Target, a flavodoxin domain-containing protein from unclassified Candidatus Dependentiae: MKSLILYKSKYGSSKQYAQWLNQEINSDIFELDKCPSLENYNVIILGGGVYMGKINGSDFISKNWDALKNKKVILFSTSGAEPGTPEVMGFYENSLPQEIRTQIRYFSLSGACSYKDLTFLHKILSFIGSLLLKDPVKKHEMRYGFNRVKKENINPILDYIKTLLMGNISIS

Starting binder, an 82-residue minibinder: SSVAEGMTDAEREAKFEAELQVEQQKLYALAMKIAANGGNISPADRKMLRKLLRNIKRVYEKYDMDDQEAMNMIDVLLEVLQ

Predicted starting complex, target first:
């Protein structure tokens, strides 16, 4: 089974999640804009941030559906919204037609909070941290708050991929 | 204490926000003072900063409010300020 990881994010959470997935599975990884030929891949994993109520990069799935429909397709999103809520599911539903959505697997993951999304207290605390902290690790944590982007958030995706590997052991 | 006892959720939230705002303004003023001093904190200002951070935690506890990110950020700062 050969996996391709694609991400639509230059500086964001989707790239980080894609990199963590690539560390855990045998895969090739590319920015979506540099996508290779799909021919030799059985599993396609695409990650994108939510932008304007849709998952950025998800139209790649609909535009390339003829090449993708016989593969295992995994889509993950990153957003500041709480995963597993109707709001988050709405972004997915806005991004792809139902006939495609019934044939792929979707995961919602937490994205990093932007500075402008922080409460006034969080902004003050982050600022104080920037003045007082010397440890680069702690300084990074305070600048971004306690970032909700964690490696453990990919575990449901890894668990699903394990089921594909077990089911595909006879495929060569 | 029992200050939150017998309140509606709306009343509890409004009182929480009012008390939090008082502590936040003091914290902001102290942060600006430290910034004006190039990030150098005097022993007196260090003691005051610890007090304000603990007061903010106490306001959350008093009104049974939860903000785990703020509490974690405060704990990091209190550790550094010891």
């Amino acid at each position: 089974m050969k996996s391709l990881i694609l991400y639509k994010s230059k500086y964001g959470s989707s790239k980080q999640y894609a990199q963590w997935l690539n560390q855990e599975i045998n895969s090739d990884i590319f920015e979506l804009d540099k996508c290779p030929s799909l021919e030799n891949y059985n599993v396609i994993i695409l990650g994108g941030g939510v932008y304007m109520g849709k998952i950025n990069g998800s139209d790649f799935i609909s535009k390339n559906w003829d090449a993708l429909k016989n593969k295992k397709v995994i889509l993950f999103s990153t957003s500041g919204a709480e995963p597993g809520t109707p709001e988050v599911m709405g972004f997915y539903e806005n991004s792809l037609p139902q006939e495609i959505r019934t044939q792929i697997r979707y995961f919602s993951l937490s994205g990093a909070c932007s500075y402008k999304d922080l409460t006034f207290l969080h902004k003050i605390l982050s600022f104080i941290g920037s003045l007082l902290l010397k440890d680069p690790v702690k300084k990074h944590e305070m600048r971004y708050g306690f970032n909700r982007v964690k490696k453990e958030n990919i575990n449901p995706i890894l668990d699903y991929i394990k089921t594909l590997l077990m089911g595909n052991i006879s495929i060569s | 204490s029992s200050v939150a006892e017998g309140m509606t959720d709306a009343e509890r939230e409004a009182k929480f926000e009012a008390e939090l705002q008082v502590e936040q303004q003091k914290l902001y003023a102290l942060a600006m003072k430290i910034a004006a001093n190039g990030g150098n904190i005097s022993p007196a200002d260090r003691k005051m900063l610890r007090k304000l951070l603990r007061n903010i935690k106490r306001v959350y506890e008093k009104y049974d409010m939860d903000d785990q990110e703020a509490m974690n950020m405060i704990d990091v700062l209190l550790e550094v300020l010891q």

The starting site was a largely hydrophobic target surface running from F120 to L133, together with M142 and F146. Binder helix 1 covered target F120, I124, F127, I128 and L131, helix 2 met L121 and I128, and helix 3 lay along L125, L133, M142 and F146. In a binder loop, D67 hydrogen-bonded to target H122.

All structures and binding effects described here were computed, and none was measured. Each design applied changes to the binder and was compared with the baseline, the leading sequence at that point.

Q25I + I34V + I56Y was predicted to impair binding. In the baseline, binder Q25 grazed target F120, I34 lay against L131, and I56 against L121. The variant could not be placed reliably, so its contacts are unknown. Valine may have shortened the reach to L131, or tyrosine may have fitted poorly beside L121.

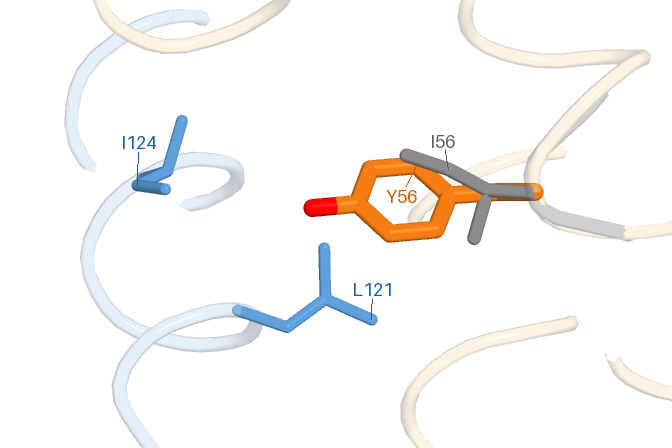
I56Y overlaid on the baseline pose near target L121 and I124, with the old side chain gray, the new one orange and target residues blue. Throughout, dashed lines are the polar contacts of just the one model drawn; the description keeps to bonds found in a majority of the models.

Y28T + A31W + M73T gave weaker predicted binding, again without a trustworthy model of the complex. Binder Y28 had covered target F120 and I124, A31 sat against F127 and I128, and M73 reached H122, L125, S126, M142 and F146. Both threonines removed reach, while tryptophan added bulk where a methyl group had sufficed. Any of these could have been responsible.

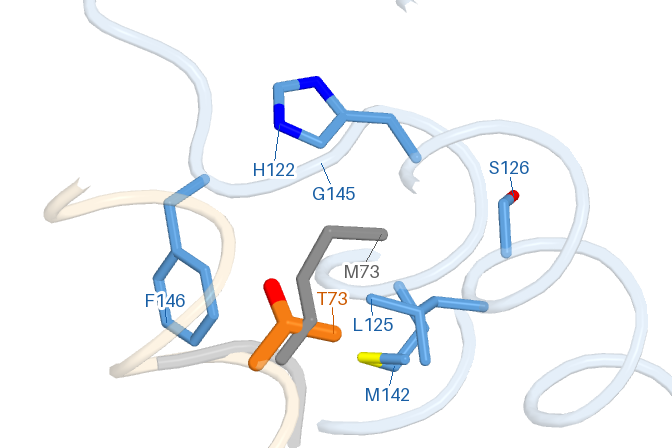
M73T overlaid on the baseline pose near target H122, L125, M142 and F146.

I56R + D67N was predicted to be harmful. It put a charge where binder I56 had met the hydrophobic target L121, and removed the charge from D67, the partner of target H122. The binding mode became uncertain, leaving the two effects unresolved.

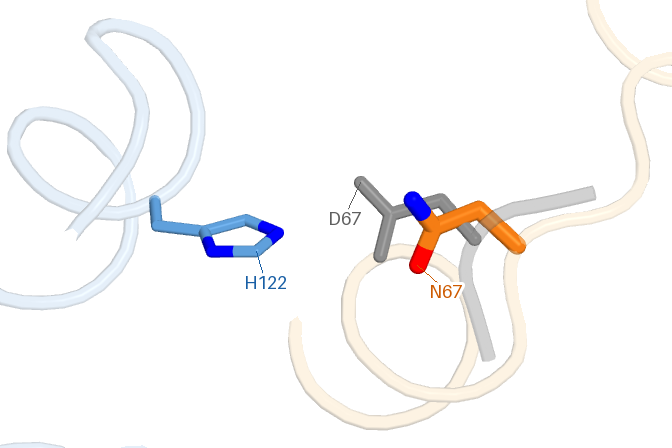
D67N overlaid on the baseline pose beside target H122.

With L27W + M32D, predicted binding was weaker. Binder L27 had rested on target I124 and I128, and M32 on F127. No dependable arrangement emerged, but an oversized ring at one position and a carboxylate facing phenylalanine at the other were both plausible liabilities.

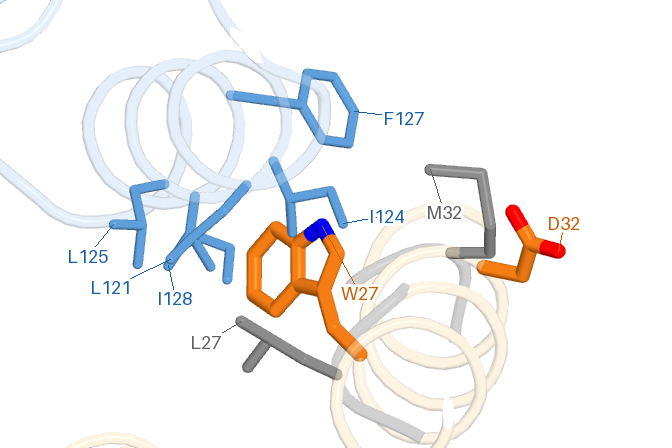
L27W and M32D overlaid on the baseline pose near target I124, F127 and I128.

I56M + E69Q was predicted to be harmless but brought no gain. Methionine kept binder position 56 against target L121, suggesting that a flexible hydrophobic chain could stand in for isoleucine. In helix 3, E69 had only brushed target F146 and R148, whereas Q69 lay against H122. The starting sequence remained the baseline.

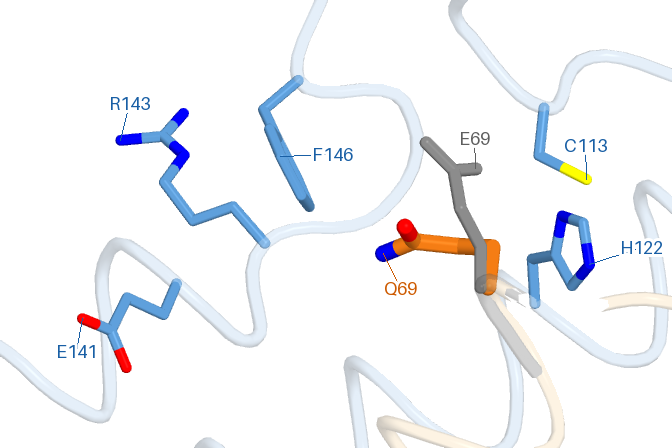
E69Q near target H122 and F146, with the old binder overlaid on the new pose.

I56R + E79Q was predicted to impair binding and left the binder's placement unclear. Binder E79 had made no consistent contact with the target. Suspicion therefore fell on the arginine facing target L121, which had now appeared in two unfavorable designs, though never alone.

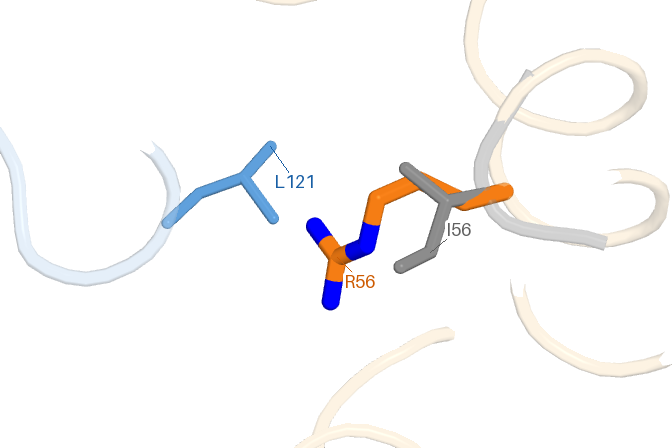
I56R overlaid on the baseline pose beside target L121.

Q24S + Q25E left predicted binding about the same and was not kept. In helix 1, the shorter S24 retained target F120 but no longer reached L121, and position 25 still only skimmed F120. Binder E69 picked up contact with target H122. Neither glutamine seemed essential in this pose.

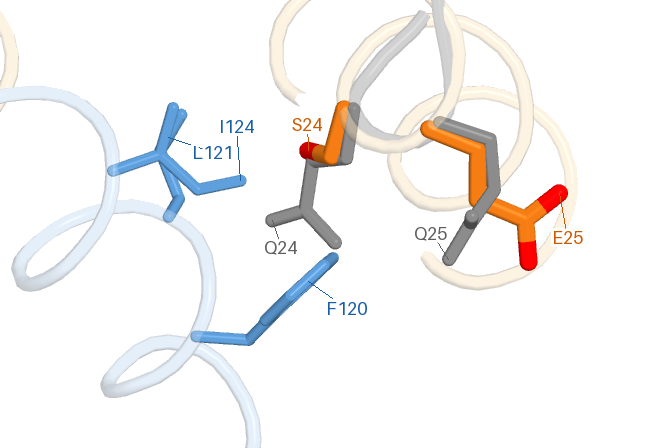
Q24S and Q25E near target F120 and L121, with the old binder overlaid on the new pose.

Y28L + A70V made little difference to predicted binding. Binder L28 covered target F120 and I124 as tyrosine had, so an aromatic ring appeared dispensable there. In helix 3, V70 turned alanine's glancing approach into firmer contact with target L121 and H122. The binder shifted, however, and its M32 left target F127, perhaps offsetting that gain. The baseline stayed unchanged.

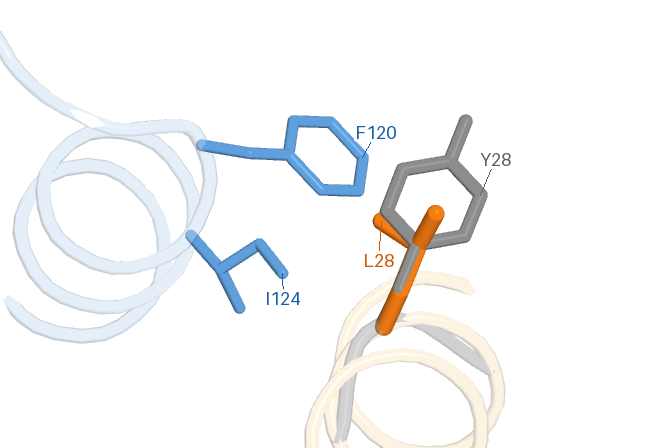
Y28L near target F120 and I124, with the old binder overlaid on the new pose.

Predicted binding was weaker for L27N + V76I, which yielded no reliable complex. Asparagine put a polar group where binder L27 had met target I124 and I128, while isoleucine enlarged V76 beside target L133 and F146. Taken with the L27W design, this suggested that position 27 needed a medium-sized hydrophobic residue, although neither change was tested alone.

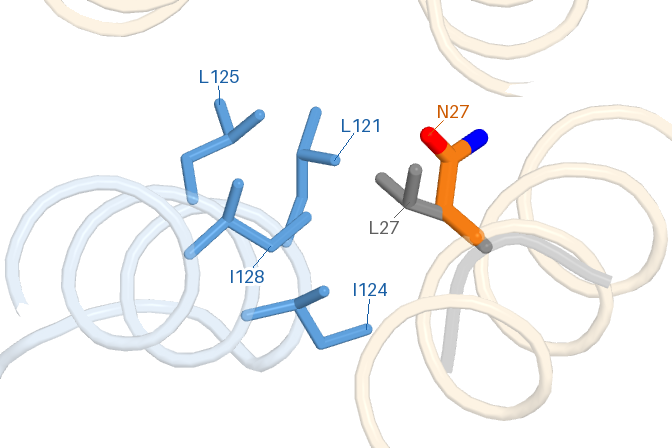
L27N overlaid on the baseline pose near target I124 and I128.

Q24E + K57Q + N72W was predicted to improve binding and became the baseline. Binder N72 in helix 3 had made no lasting target contact, but W72 spread across target C113, E141, M142 and F146. Q57 in helix 2 newly reached target M52, while E24 kept F120 and L121. The binder also repositioned, bringing its E61 to target M52 and its E69 to C113 and H122. The surface buried by the broad indole ring was a likely contributor, but its effect was not isolated.

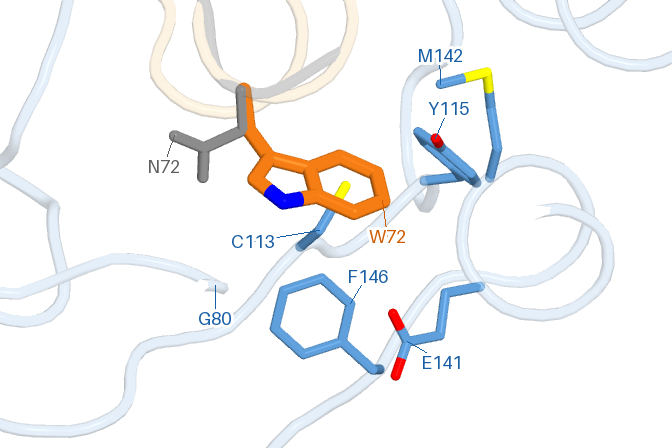
N72W near target C113, E141, M142 and F146, with the old binder overlaid on the new pose.

Q68E + M73Q made predicted binding stronger still, and both helix 3 changes were carried forward. Binder Q68 had hovered near target G12 and S13, whereas E68 settled against G12 and hydrogen-bonded to the backbone and side chain of S13. Q73 preserved methionine's contacts with target Y115, H122, L125 and M142, adding hydrogen bonds to Y115, S126 and the H122 backbone. Glutamine probably suited this mixed surface by combining a similar reach with a polar tip, a reach the earlier threonine lacked. Binder L27 also gained target L125, and D67 formed a backbone hydrogen bond with target Y51.

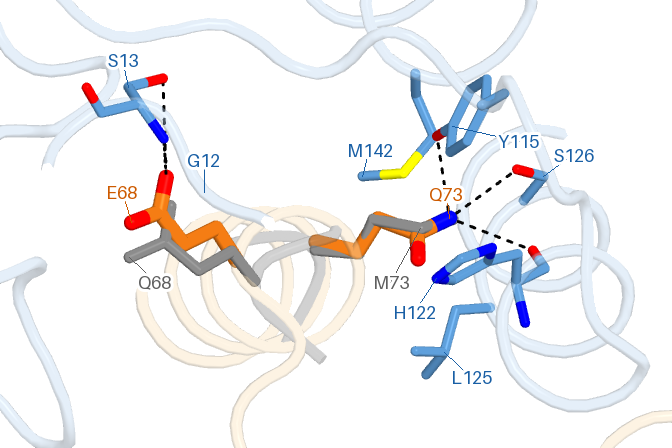
M73Q and Q68E with target G12, S13, Y115, H122 and S126.

E61H + E69P was predicted to be harmful. Binder H61 met target Y51, where glutamate had merely grazed M52. P69 stayed against target C113 and Y115 but lost H122 and the hydrogen bond to S114, which proline's side chain cannot make. The salt bridge from binder D64 to target K8 disappeared, as did helix 1 contacts with L125 and L131. These losses apparently outweighed the new contacts.

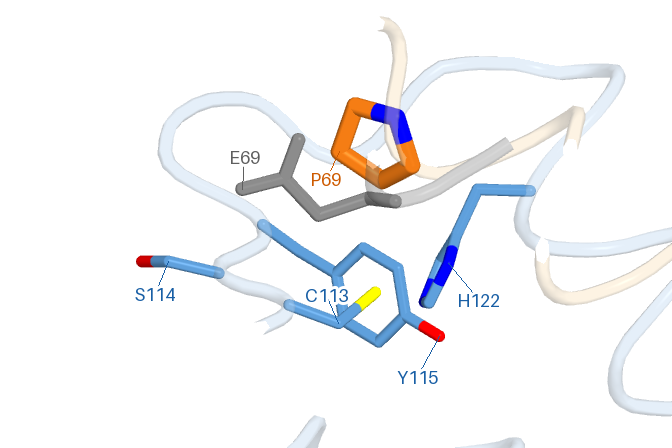
E69P with target C113, S114, Y115 and H122.

Q25Y + L49V + D67Q was predicted to impair binding severely. Binder position 25 stayed off the target, and shortening L49 in helix 2 removed its contact with target I128. Q67 gave up aspartate's hydrogen bonds with target Y51 and H122 and only brushed T119. Neighboring binder D66 also lost its bonds to target S9 and K10, suggesting that the loop as a whole had been disturbed.

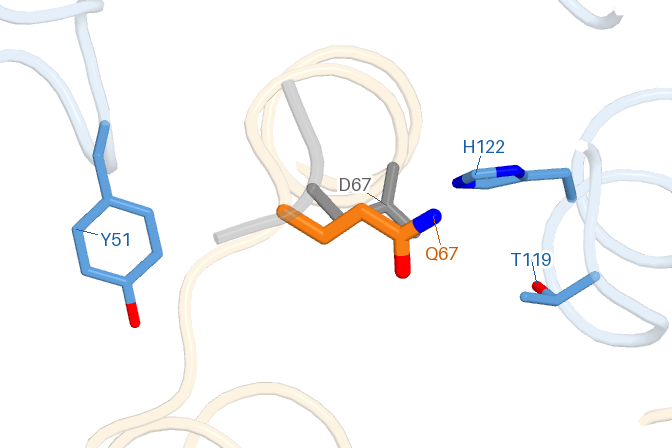
D67Q with target Y51, T119 and H122.

D67E + M71L + D75N produced weaker predicted binding. In helix 3, L71 kept methionine's contact with target Y51, and position 75 remained marginal near V50. Binder E67 retained the negative charge yet disengaged from the target, and D66 lost its bond to target S9. Charge alone thus seemed insufficient at position 67, where aspartate's shorter length may have mattered too.

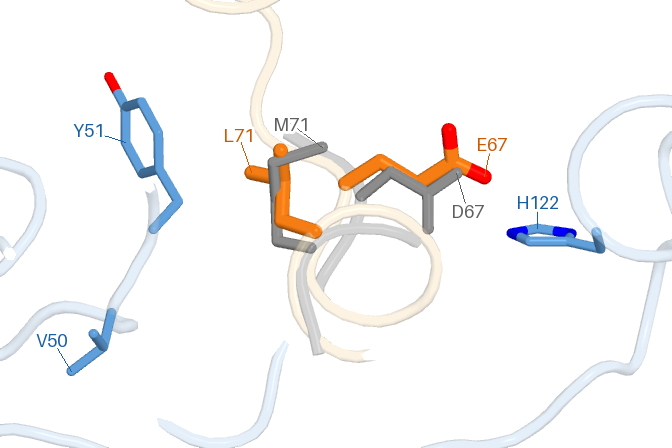
D67E and M71L with target V50, Y51 and H122.

For I56F + D67L + M71Y, predicted binding was much weaker. Binder F56 still met target L121, and Y71 extended from target Y51 to M52. L67, however, lost the hydrogen bonds with Y51 and H122, and binder D64 lost its salt bridge to target K8. The aromatic contacts apparently could not compensate for the lost polar ones, although the added bulk may have carried its own cost.

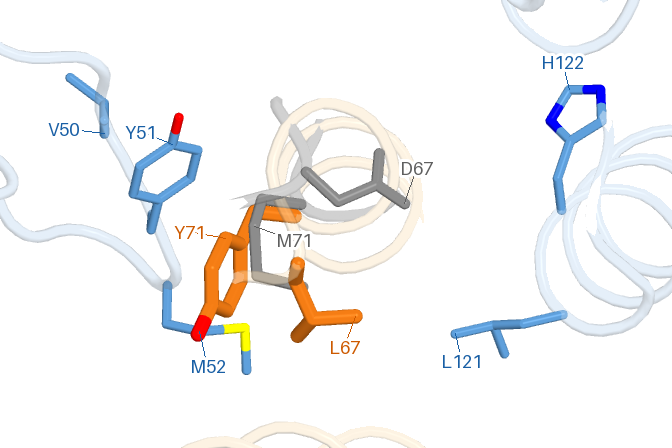
M71Y and D67L with target Y51, M52, L121 and H122.

E61A + D66E was predicted to improve binding and became the baseline. Binder position 61 only skirted target M52 before and after. In the loop, D66 had hydrogen-bonded to target S9, Y51 and the K10 backbone. E66 gave up Y51 but kept the others and also reached the backbone of Y11 and G12. This stretch of target corresponds to the usual flavodoxin phosphate-binding loop, whose backbone NH groups suit an anion, and the longer side chain probably carried the carboxylate further in. The gain came despite binder Q73 losing its bond to target S126 and A70 leaving L121.

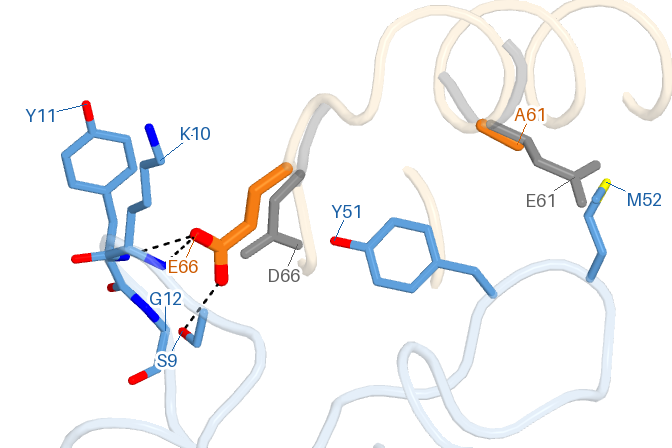
D66E and E61A with target S9, K10, Y11, G12, Y51 and M52.

E24S + E66H + M71P was predicted to be very harmful. Binder H66 lay against target Y51 and abandoned the hydrogen bonds to S9 through G12. P71 still touched Y51, though proline may have strained helix 3. S24 traded target L121 for F120, and helix 1 lost contacts with L125 and L131. Since serine at position 24 had been tolerated earlier, the lost carboxylate at 66 and the proline were the likelier causes.

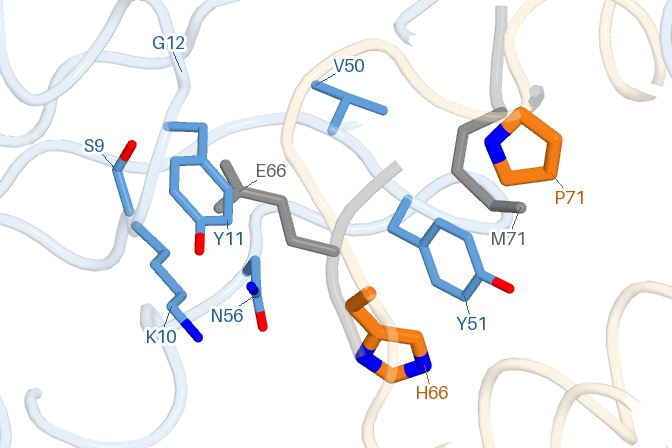
E66H and M71P with target S9, K10, Y11, G12 and Y51.

The best design overall carried Q24E + K57Q + E61A + D66E + Q68E + N72W + M73Q. Its interface was modelled with confidence, and its predicted binding was far stronger than that of the starting binder.

Final binder: SSVAEGMTDAEREAKFEAELQVEEQKLYALAMKIAANGGNISPADRKMLRKLLRNIQRVYAKYDMEDEEAMWQIDVLLEVLQ

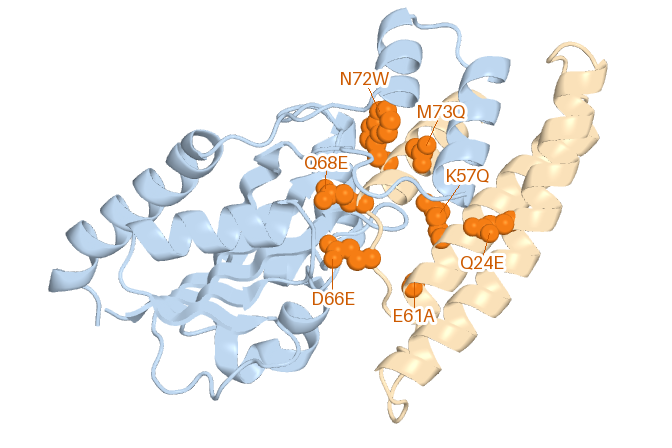
The final complex, with the target pale blue, the binder pale orange and side chains that differ from the start shown as orange spheres.

The predictions favored a binder that covered the hydrophobic target surface and also supplied acidic partners to its loops. Binder L27, Y28, A31, M32, I34, A35, L49 and I56 provided nonpolar cover from target F120 to L131, continued by I74, V76, L77 and V80 over L125, I128, L133 and M142. Leucine appeared acceptable at 28 and methionine at 56. A large aromatic at binder 72 suited the patch around target C113, M142 and F146, and a long polar side chain at 73 suited Y115 and H122. On the polar side, the models favored binder D64 opposite target K8, glutamates at 66 and 68 against target S9 through S13, aspartate at 67 by Y51 and H122, and E69 by S114.

Changes to avoid, all inferred from designs with several changes at once, were any of the tested replacements for binder D67, histidine at 66, proline at 69 or 71, and threonine at 73. The predictions also disfavored designs with bulky or polar residues at 27, tryptophan at 31, aspartate at 32, valine at 34 or 49, and arginine or an aromatic at 56.